# Editing a nanobody against an HTH HARE-type domain

The target is a bacterial HTH HARE-type domain-containing protein.

Target sequence: MENQQEIILKTLEILLEIQLSSVKKALGKDVSKSNIIRRKSVKRKSMIEYCVQILTGEQGPLHVDKLVNILEERFGRVTDRDPLSSALAKKAKQGLLVRRVSPAMFEILS

Starting nanobody, numbered sequentially rather than by an antibody scheme: QVQLVESGGGSVQPGESLRLSCQASGRVGRIDVMAWYRQAPGKQRELVARISYRGFTEYGDSAWGRFTISRDNTRNTVYLQMTSLNVEDTAVYYCNGEAPLGVESDEVDEYWGRGTQVTVSS

Structure prediction before any mutation:
């Protein structure tokens, strides 16, 4: 777990690199950004959306363990059981997307 | 910050083999999916192989039957074993990683390496 001092120092490092780049540009120096690879968020269908897709194609409920396996095997999406089960149970309690038939068992809401 | 660093590229003759490696470094959580892509001059980047955290694989058309992807989760490293190389395999090979933002999110964090050159020539 990252401590606060380390977070502060990492933030300062990024800020100093940005300032140095600006100074070099103002001085007419080459400011090629090299090896820093920024994290980029990209659109993907959510794991809940995939579960809806899976359940829509089924004739009855599936256990969350089977949903976890299908997500990884068919769609390359990896999750632990508990976060997925909690999110599906929340949707079912709200009357959205799925119904909880029994513990850890979900089906499409028709 | 997370870095994906490729290695193992180089020049070989047709029919020879190479093994590419890509290690994730920095403050990295679990990277669910790791992949190799390649881009030849004048062509679009294409999937070569993809592997999930638990080892499920998918191969692009160009790699099927000749290349093998594997990963070592304890080292956050993915490998591409390439055999029976031909001139058409000449490209920059890029490492890619995807990490989830949560089960309800319609986004993932995506990471790219800088690439490693593979050249196959006689």
């Amino acid at each position: 777990m990252e401590n606060q001092q380390e977070i502060i120092l990492k933030t300062l490092e990024i800020l100093l690199e940005i300032q140095l780049s600006s100074v070099k540009k103002a001085l007419g120096k080459d400011v090629s950004k090299s090896n820093i690879i920024r994290r980029k968020s990209v659109k993907r269908k959510s794991m809940i959306e995939y579960c809806v897709q899976i359940l829509t194609g089924e004739q009855g409920p599936l256990h969350v363990d089977k949903l976890v396996n299908i997500l990884e095997e068919r769609f390359g999406r990896v999750t632990d059981r508990d976060p997925l089960s909690s999110a599906l149970a929340k949707k079912a309690k709200q009357g959205l997307l799925v119904r909880r038939v029994s513990p850890a068992m979900f089906e499409i809401l028709s | 910050q997370v870095q994906l660093v490729e290695s193992g590229g180089g020049s070989v003759q047709p029919g020879e083999s190479l093994r590419l490696s890509c290690q994730a470094s920095g403050r990295v959580g679990r990277i669910d999916v790791m992949a190799w892509y390649r881009q030849a001059p004048g062509k679009q980047r294409e999937l070569v192989a993809r592997i999930s955290y638990r080892g499920f694989t998918e191969y692009g058309d160009s790699a099927w039957g000749r290349f093998t992807i594997s990963r070592d989760n304890t080292r956050n490293t993915v490998y591409l074993q390439m055999t029976s190389l031909n001139v058409e395999d000449t490209a920059v090979y890029y490492c890619n990683g995807e990490a989830p933002l949560g089960v309800e999110s319609d986004e993932v964090d995506e990471y790219w390496g800088r690439g490693t050159q593979v050249t196959v020539s006689s």

All structures here are computer models, and every binding outcome is a prediction drawn from them, not a measurement.

## Y53R/V108I

Incorporating Y53R/V108I is predicted to reduce affinity relative to the reference, the best design so far, which here is the starting nanobody. In the binder, Y53 of CDR2 grazes target E72 and V78, while V108 of CDR3 forms a backbone hydrogen bond with target V42 and rests against R44. The variant cannot be placed reliably on the target, so neither the new charge nor the larger side chain can be singled out. Both edits are dropped.

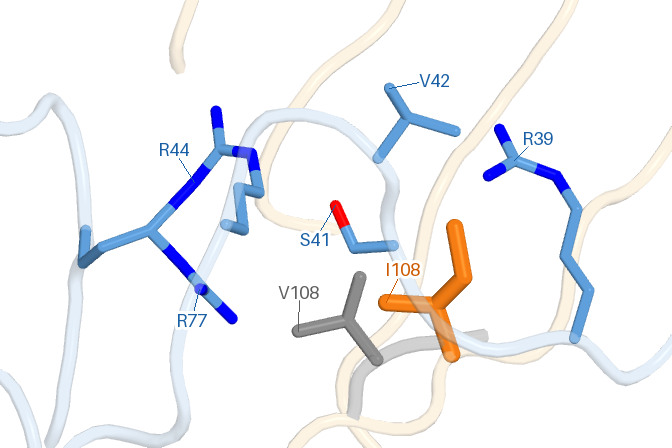
V108I beside target S41, V42 and R44, with the old side chain in gray, the new one in orange and target residues in blue. Dashes in these pictures mark polar contacts in a single prediction; a bond that most other predictions lack is treated as absent in the text.

## D106P

Basically, D106P pushes predicted binding upward. The CDR3 aspartate has a salt bridge with target K43 and a backbone hydrogen bond with R44. Proline gives up both and lies against target K45 and S46. As the binder moves, its V103 gains contact with target I48, while its E107 and V108 lose their hold on target V42. A stiffer loop or a better fit may outweigh these losses. D106P enters the reference.

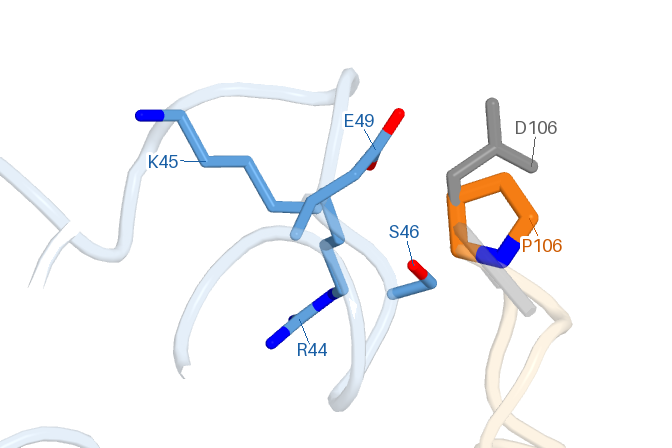
D106P near target K45, S46 and E49, with the old binder overlaid on the new pose.

## F56P

A change is made to the binder: F56P. The predicted outcome for binding is a decline. The F56 ring in CDR2 lies against target E72 and E73, and the proline variant has no dependable binding geometry. Proline probably covers too little of that surface or distorts the backbone. F56 stays.

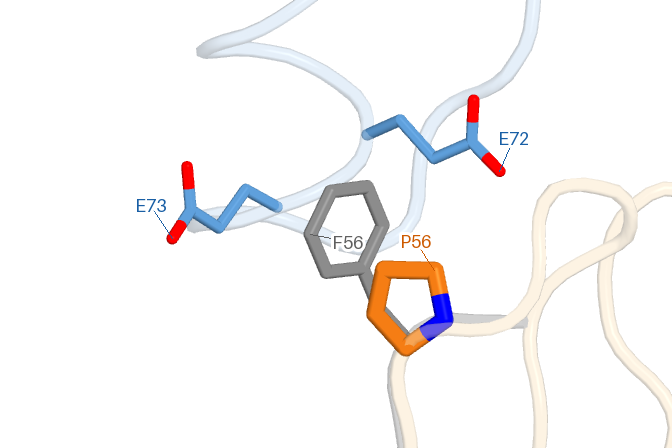
F56P near target E72 and E73, with the variant overlaid on the earlier pose.

## G55S/E104Y

Modelled affinity following G55S/E104Y turns out far lower. Binder G55 only brushes target E72, whereas E104 in CDR3 forms a salt bridge with target K91. The variant's placement is uncertain. Tyrosine cannot supply the charge for that bridge, and serine may restrict a turn that needs glycine's flexibility, so either could be responsible. Neither is kept.

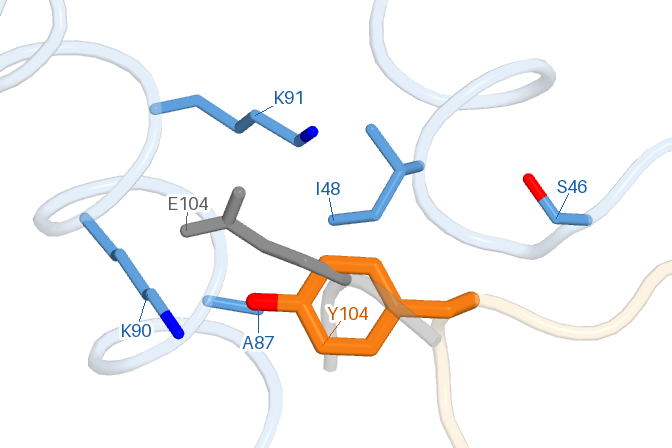
E104Y near target A87, K90 and K91.

## E58D/P100L

If you make E58D/P100L in this binder, predicted binding goes down sharply. Binder E58 has no lasting contact with the target, while P100 in CDR3 rests against target M47. No trustworthy complex emerges. Leucine might fit poorly at this spot, but the accompanying edit leaves that unproven. The reference stands.

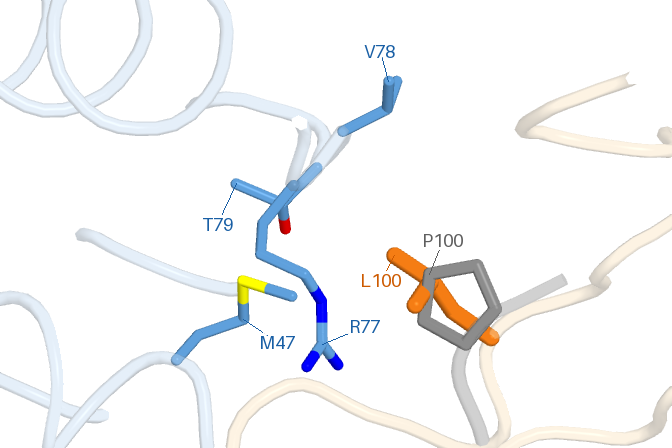
P100L near target M47, R77 and V78.

## Y53S/S105D

The Y53S/S105D variant is assessed next, and its predicted binding is weaker than the reference's. Binder Y53 now has a backbone hydrogen bond to target E72, and S105 lightly touches target S46 and R77. Where the variant sits is unresolved. Both designs that replace Y53 fare worse, hinting that its ring supports CDR2, although each carries a second edit. The pair is discarded.

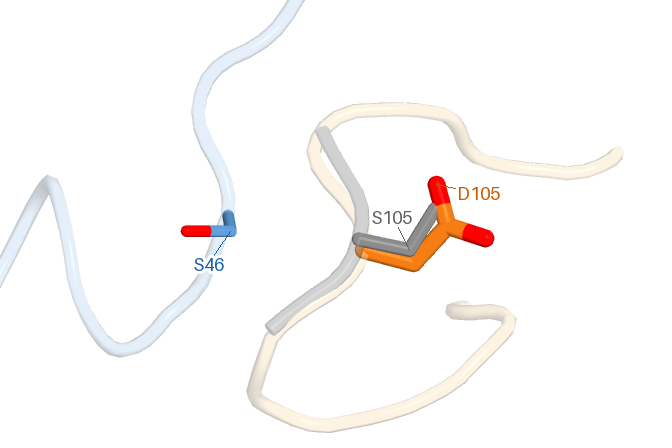
S105D beside target S46.

## G29P/E58K

Incorporating G29P/E58K is expected to leave affinity about the same. Neither binder position, in CDR1 and CDR2 respectively, engages the target consistently before or after, which may be why even a charge reversal is tolerated. Elsewhere, CDR3 gains backbone hydrogen bonds with target V42 and R44 but loses contacts with I48, L84 and K91. The edits are not carried forward.

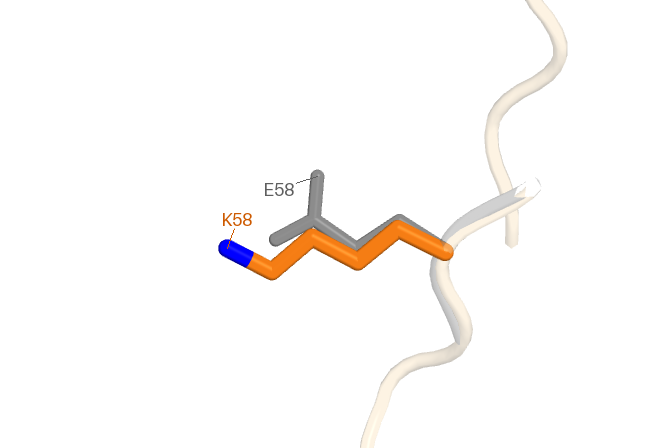
E58K, with the old binder overlaid on the new pose and no target residue close enough to draw.

## S105V/P106R

Basically, S105V/P106R pushes predicted binding far upward. Binder V105, like the serine, only skims target S46 and R77. The visible change is at 106: arginine keeps proline's contacts with target K45 and S46, adds hydrogen bonds to the backbone of K43 and R44, and forms a salt bridge with E49. Its long, positive side chain seems well suited to reaching an acid beside this basic stretch, though valine may contribute too. Both edits join the reference.

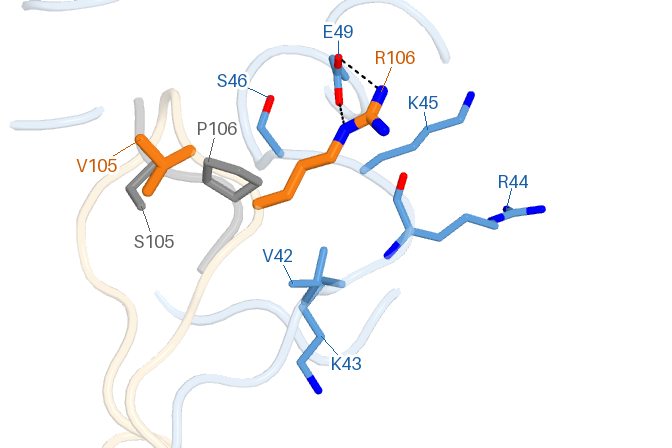
S105V/P106R near target K43 to S46 and E49, with the old binder overlaid on the new pose.

## R54N/R106P

Two changes are made to the binder: R54N/R106P. The predicted outcome is a steep decline. In CDR2, R54 hydrogen bonds to target N69 and forms a salt bridge with E72; asparagine still hydrogen bonds to E72 but loses N69 and the charge pairing. Proline at 106 retains only a backbone hydrogen bond with target R44. Binder R30 also parts from target D80. Losing these arginine-to-acid pairs plausibly explains the result, and both arginines are restored.

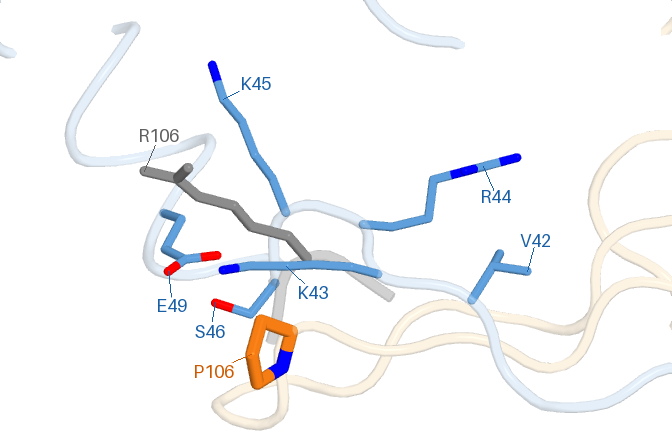
R106P near target K43, R44 and E49.

## F56Y/V105S

Computed affinity following F56Y/V105S turns out much lower. Tyrosine meets target E72 and E73 just as phenylalanine does, and serine at 105 remains at the fringe of the interface. The binder moves, its V103 leaving target I48 and its E104 leaving A87. The edited residues' own contacts do little to explain so large a loss. Neither edit is retained.

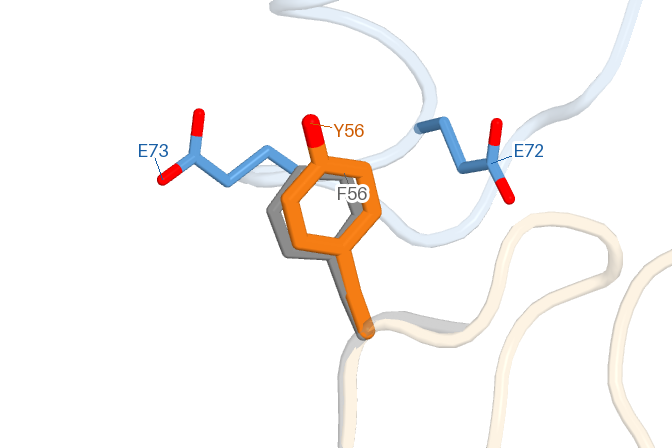
F56Y near target E72 and E73, with the old binder overlaid on the new pose.

## D32Y/F56Y

If you make D32Y/F56Y, predicted binding again falls steeply. Position 32 in CDR1 still touches target V78, and position 56 still touches E72 and E73, so the contacts offer no explanation. F56Y is common to this design and the previous one, which casts suspicion on its added hydroxyl without isolating it. The reference is unchanged.

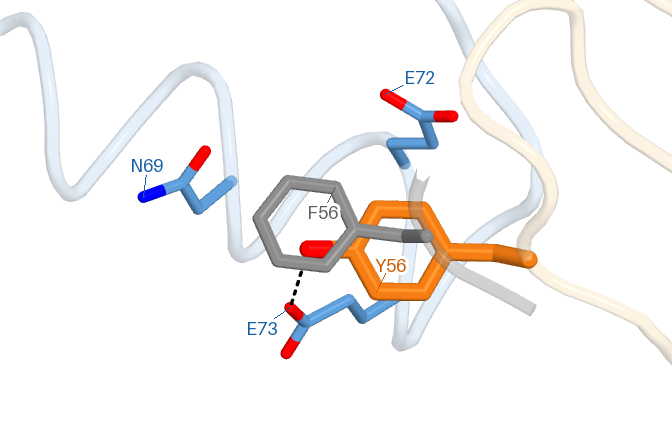
F56Y near target N69, E72 and E73.

## V105K

For the V105K variant, predicted binding is far weaker than that of the reference. Valine has only glancing contact with target S46 and R77, and lysine adds a similarly faint one with K45. Binder V103 loses target I48, and R106 trades its backbone partnership with K43 for one with R44. A positive charge near target K45 and R77 may be repelled, unsettling the loop. V105 stays.

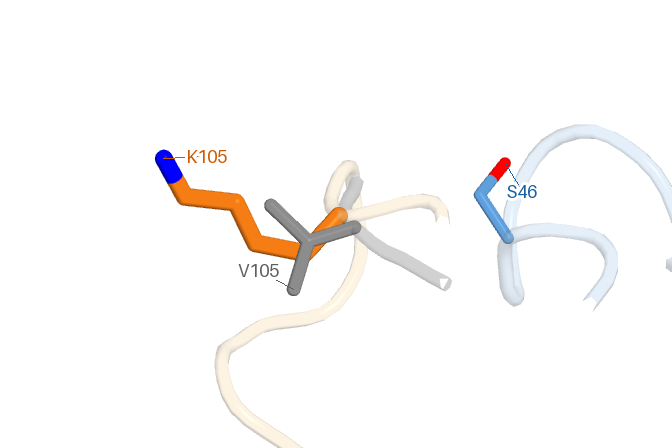
V105K beside target S46.

## D109K

Incorporating D109K is predicted to reduce affinity greatly. This CDR3 aspartate forms a salt bridge with target R38 in the reference, whereas lysine finds no stable partner. The target's R38, R39 and K40 make a strongly positive stretch, so the reversal probably replaces attraction with repulsion. D109 is kept.

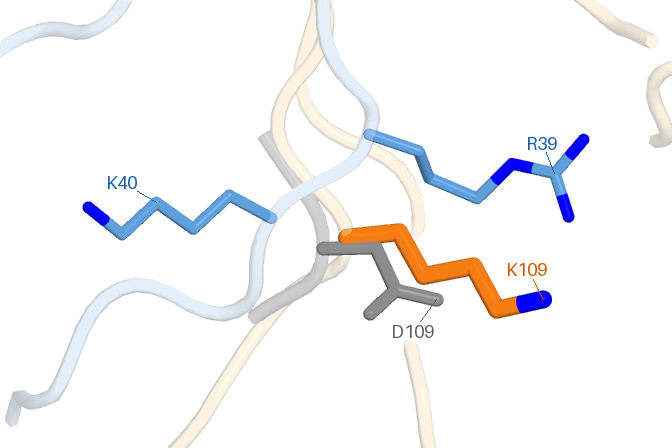
D109K near target R39 and K40, with the old binder overlaid on the new pose.

## R30I

Basically, R30I pushes predicted binding far downward. The CDR1 arginine forms a salt bridge with target D80; isoleucine instead leans against V78. In the rearranged complex, binder D32 pairs with target R77, but binder S52 loses its hydrogen bond to E72. The new contacts apparently cannot replace the anchor at D80, and the edit is dropped.

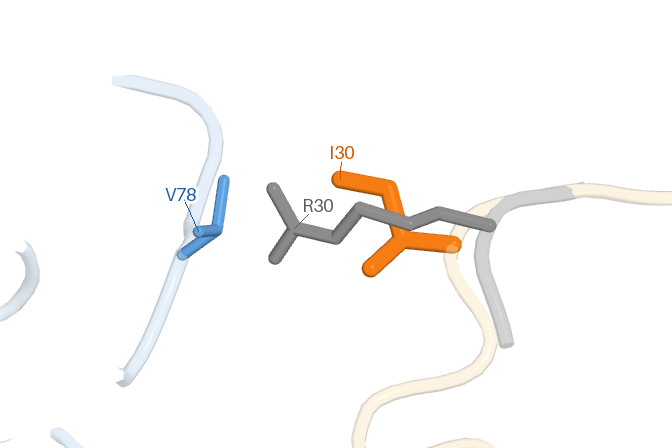
R30I beside target V78, with the old binder overlaid on the new pose.

## R106D

A single change is made to the binder: R106D. The predicted outcome is a large decline. Aspartate recovers the starting design's salt bridge with target K43 but gives up E49, K45 and S46. With V105 held constant, this design shows that position 106 matters in its own right. Aspartate fares worse than both proline and arginine, suggesting that a short acid suits this site poorly despite the nearby lysines. R106 remains.

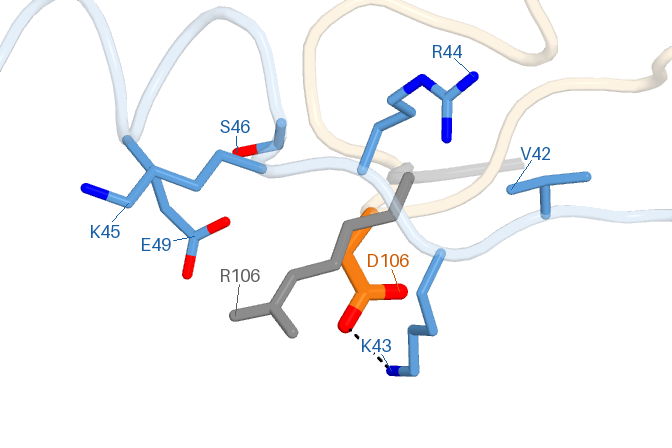
R106D near target K43, R44 and E49.

## D32L/Y111N

Predicted affinity following D32L/Y111N turns out far lower. In the reference, binder D32 touches target V78, and Y111 at the end of CDR3 lies against target R38. The variant yields no credible binding arrangement. Asparagine lacks the aromatic face that suits an arginine neighbour, and leucine may crowd position 32, but the effects cannot be separated. Both are set aside.

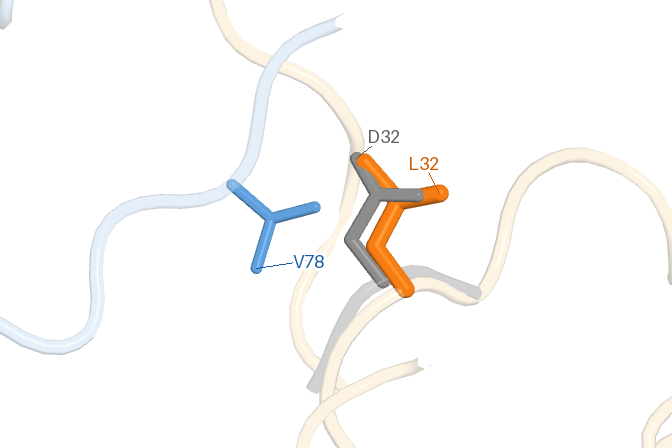
D32L beside target V78, with the variant overlaid on the earlier pose.

## F56R/Y111R

If you make F56R/Y111R, modelled binding drops heavily. The binder adopts a different orientation, with R56 forming a salt bridge to target E72 and touching V68 and V78, but leaving E73. Binder R111 loses tyrosine's contact with target R38, perhaps through charge repulsion. A new salt bridge is thus no guarantee of a better design, and the reference stands.

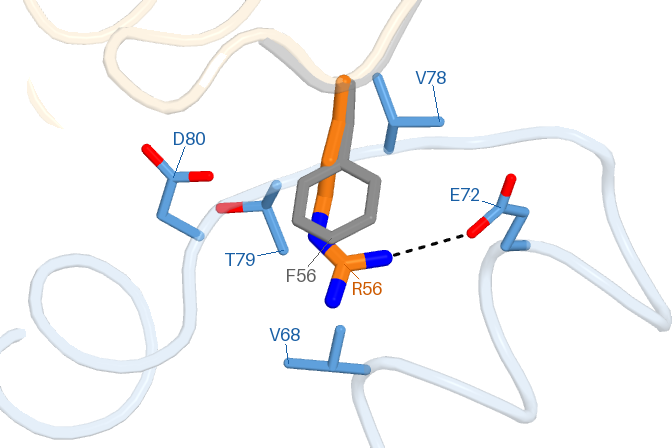
F56R near target V68, E72 and V78, with the old binder overlaid on the new pose.

## D109M/Y111H

With D109M/Y111H, predicted binding is much weaker than the reference's. Methionine rests against target R39 but cannot replace the salt bridge with R38, and histidine does not sustain tyrosine's contact with that same arginine. Binder P100 and V103 also lose target M47 and I48, respectively. Loosening this end of CDR3 may disturb the whole loop. Neither edit is adopted.

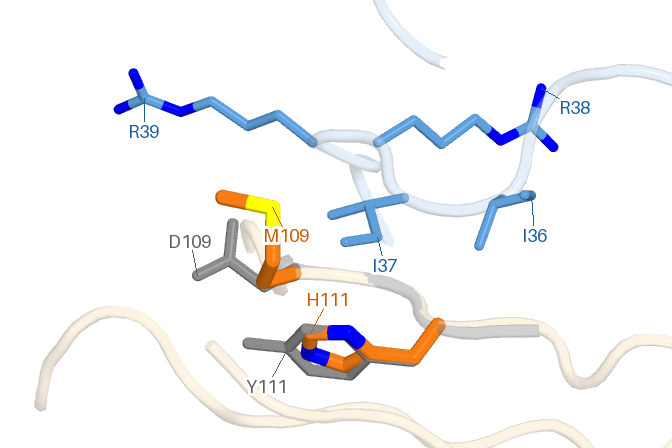
D109M/Y111H near target R38 and R39, with the old binder overlaid on the new pose.

## D32S/P100E

Incorporating D32S/P100E is predicted to boost affinity. Serine preserves aspartate's contact with target V78. Glutamate keeps proline's contact with target M47, and adds a salt bridge with R77 and a hydrogen bond to the backbone of V78. Binder R30 and V33 also gain contacts with target V78 and G76, though V103 loses its side-chain contact with I48. Glutamate offers polar interactions that neither proline nor leucine can, making it a plausible contributor, but serine's share is unknown. Both edits are kept.

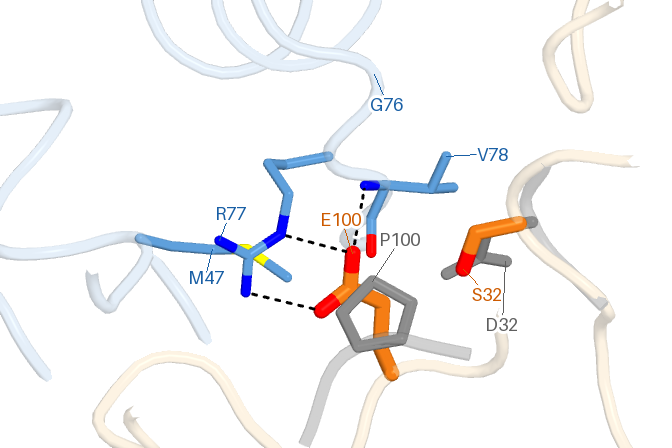
D32S/P100E near target M47, R77 and V78, with the old binder overlaid on the new pose.

## The final design

The best design overall carries D32S/P100E/S105V/D106R relative to the start. It is predicted to bind far better, and its interface is modelled with confidence.

Final sequence: QVQLVESGGGSVQPGESLRLSCQASGRVGRISVMAWYRQAPGKQRELVARISYRGFTEYGDSAWGRFTISRDNTRNTVYLQMTSLNVEDTAVYYCNGEAELGVEVREVDEYWGRGTQVTVSS

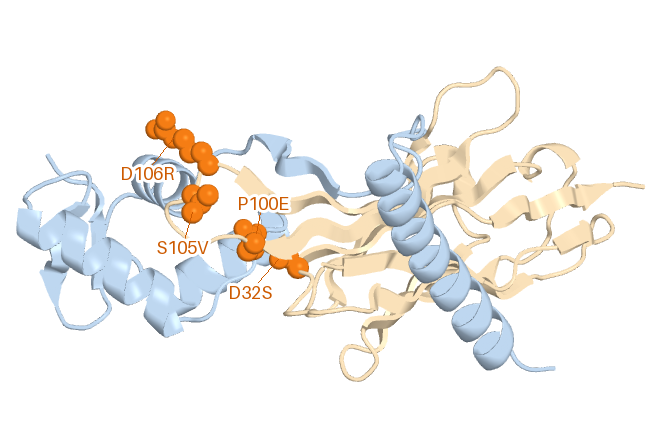
The final complex, with the target in pale blue, the binder in pale orange and side chains that differ from the start as orange spheres.

## What this target wants from a binder

The predictions favor charges matched to individual target residues. Single edits support arginine at binder position 30 for target D80, arginine at 106 for E49, and aspartate at 109 for R38 or R39. Paired edits suggest, less firmly, arginine at 54 for target E72, glutamate at 100 for R77, and glutamate at 104 for K91.

Around these pairs, the models favor keeping binder F56 against target E72 and E73, Y53 beside V78, and Y111 against R38 or R39. Binder V103 supplies hydrophobic contact with target M47, P83 and L84, while the CDR3 backbone hydrogen bonds along the target's K40 to R44. Small side chains appear to suit binder position 32, and valine is the preferred residue among those tried at 105.

The predictions argue against lysine at 105 or 109, aspartate at 106, proline at 56, and trading R30 for a hydrophobic residue. Bulky residues at 32 and even the modest F56Y also warrant caution, although they were tried only alongside other edits.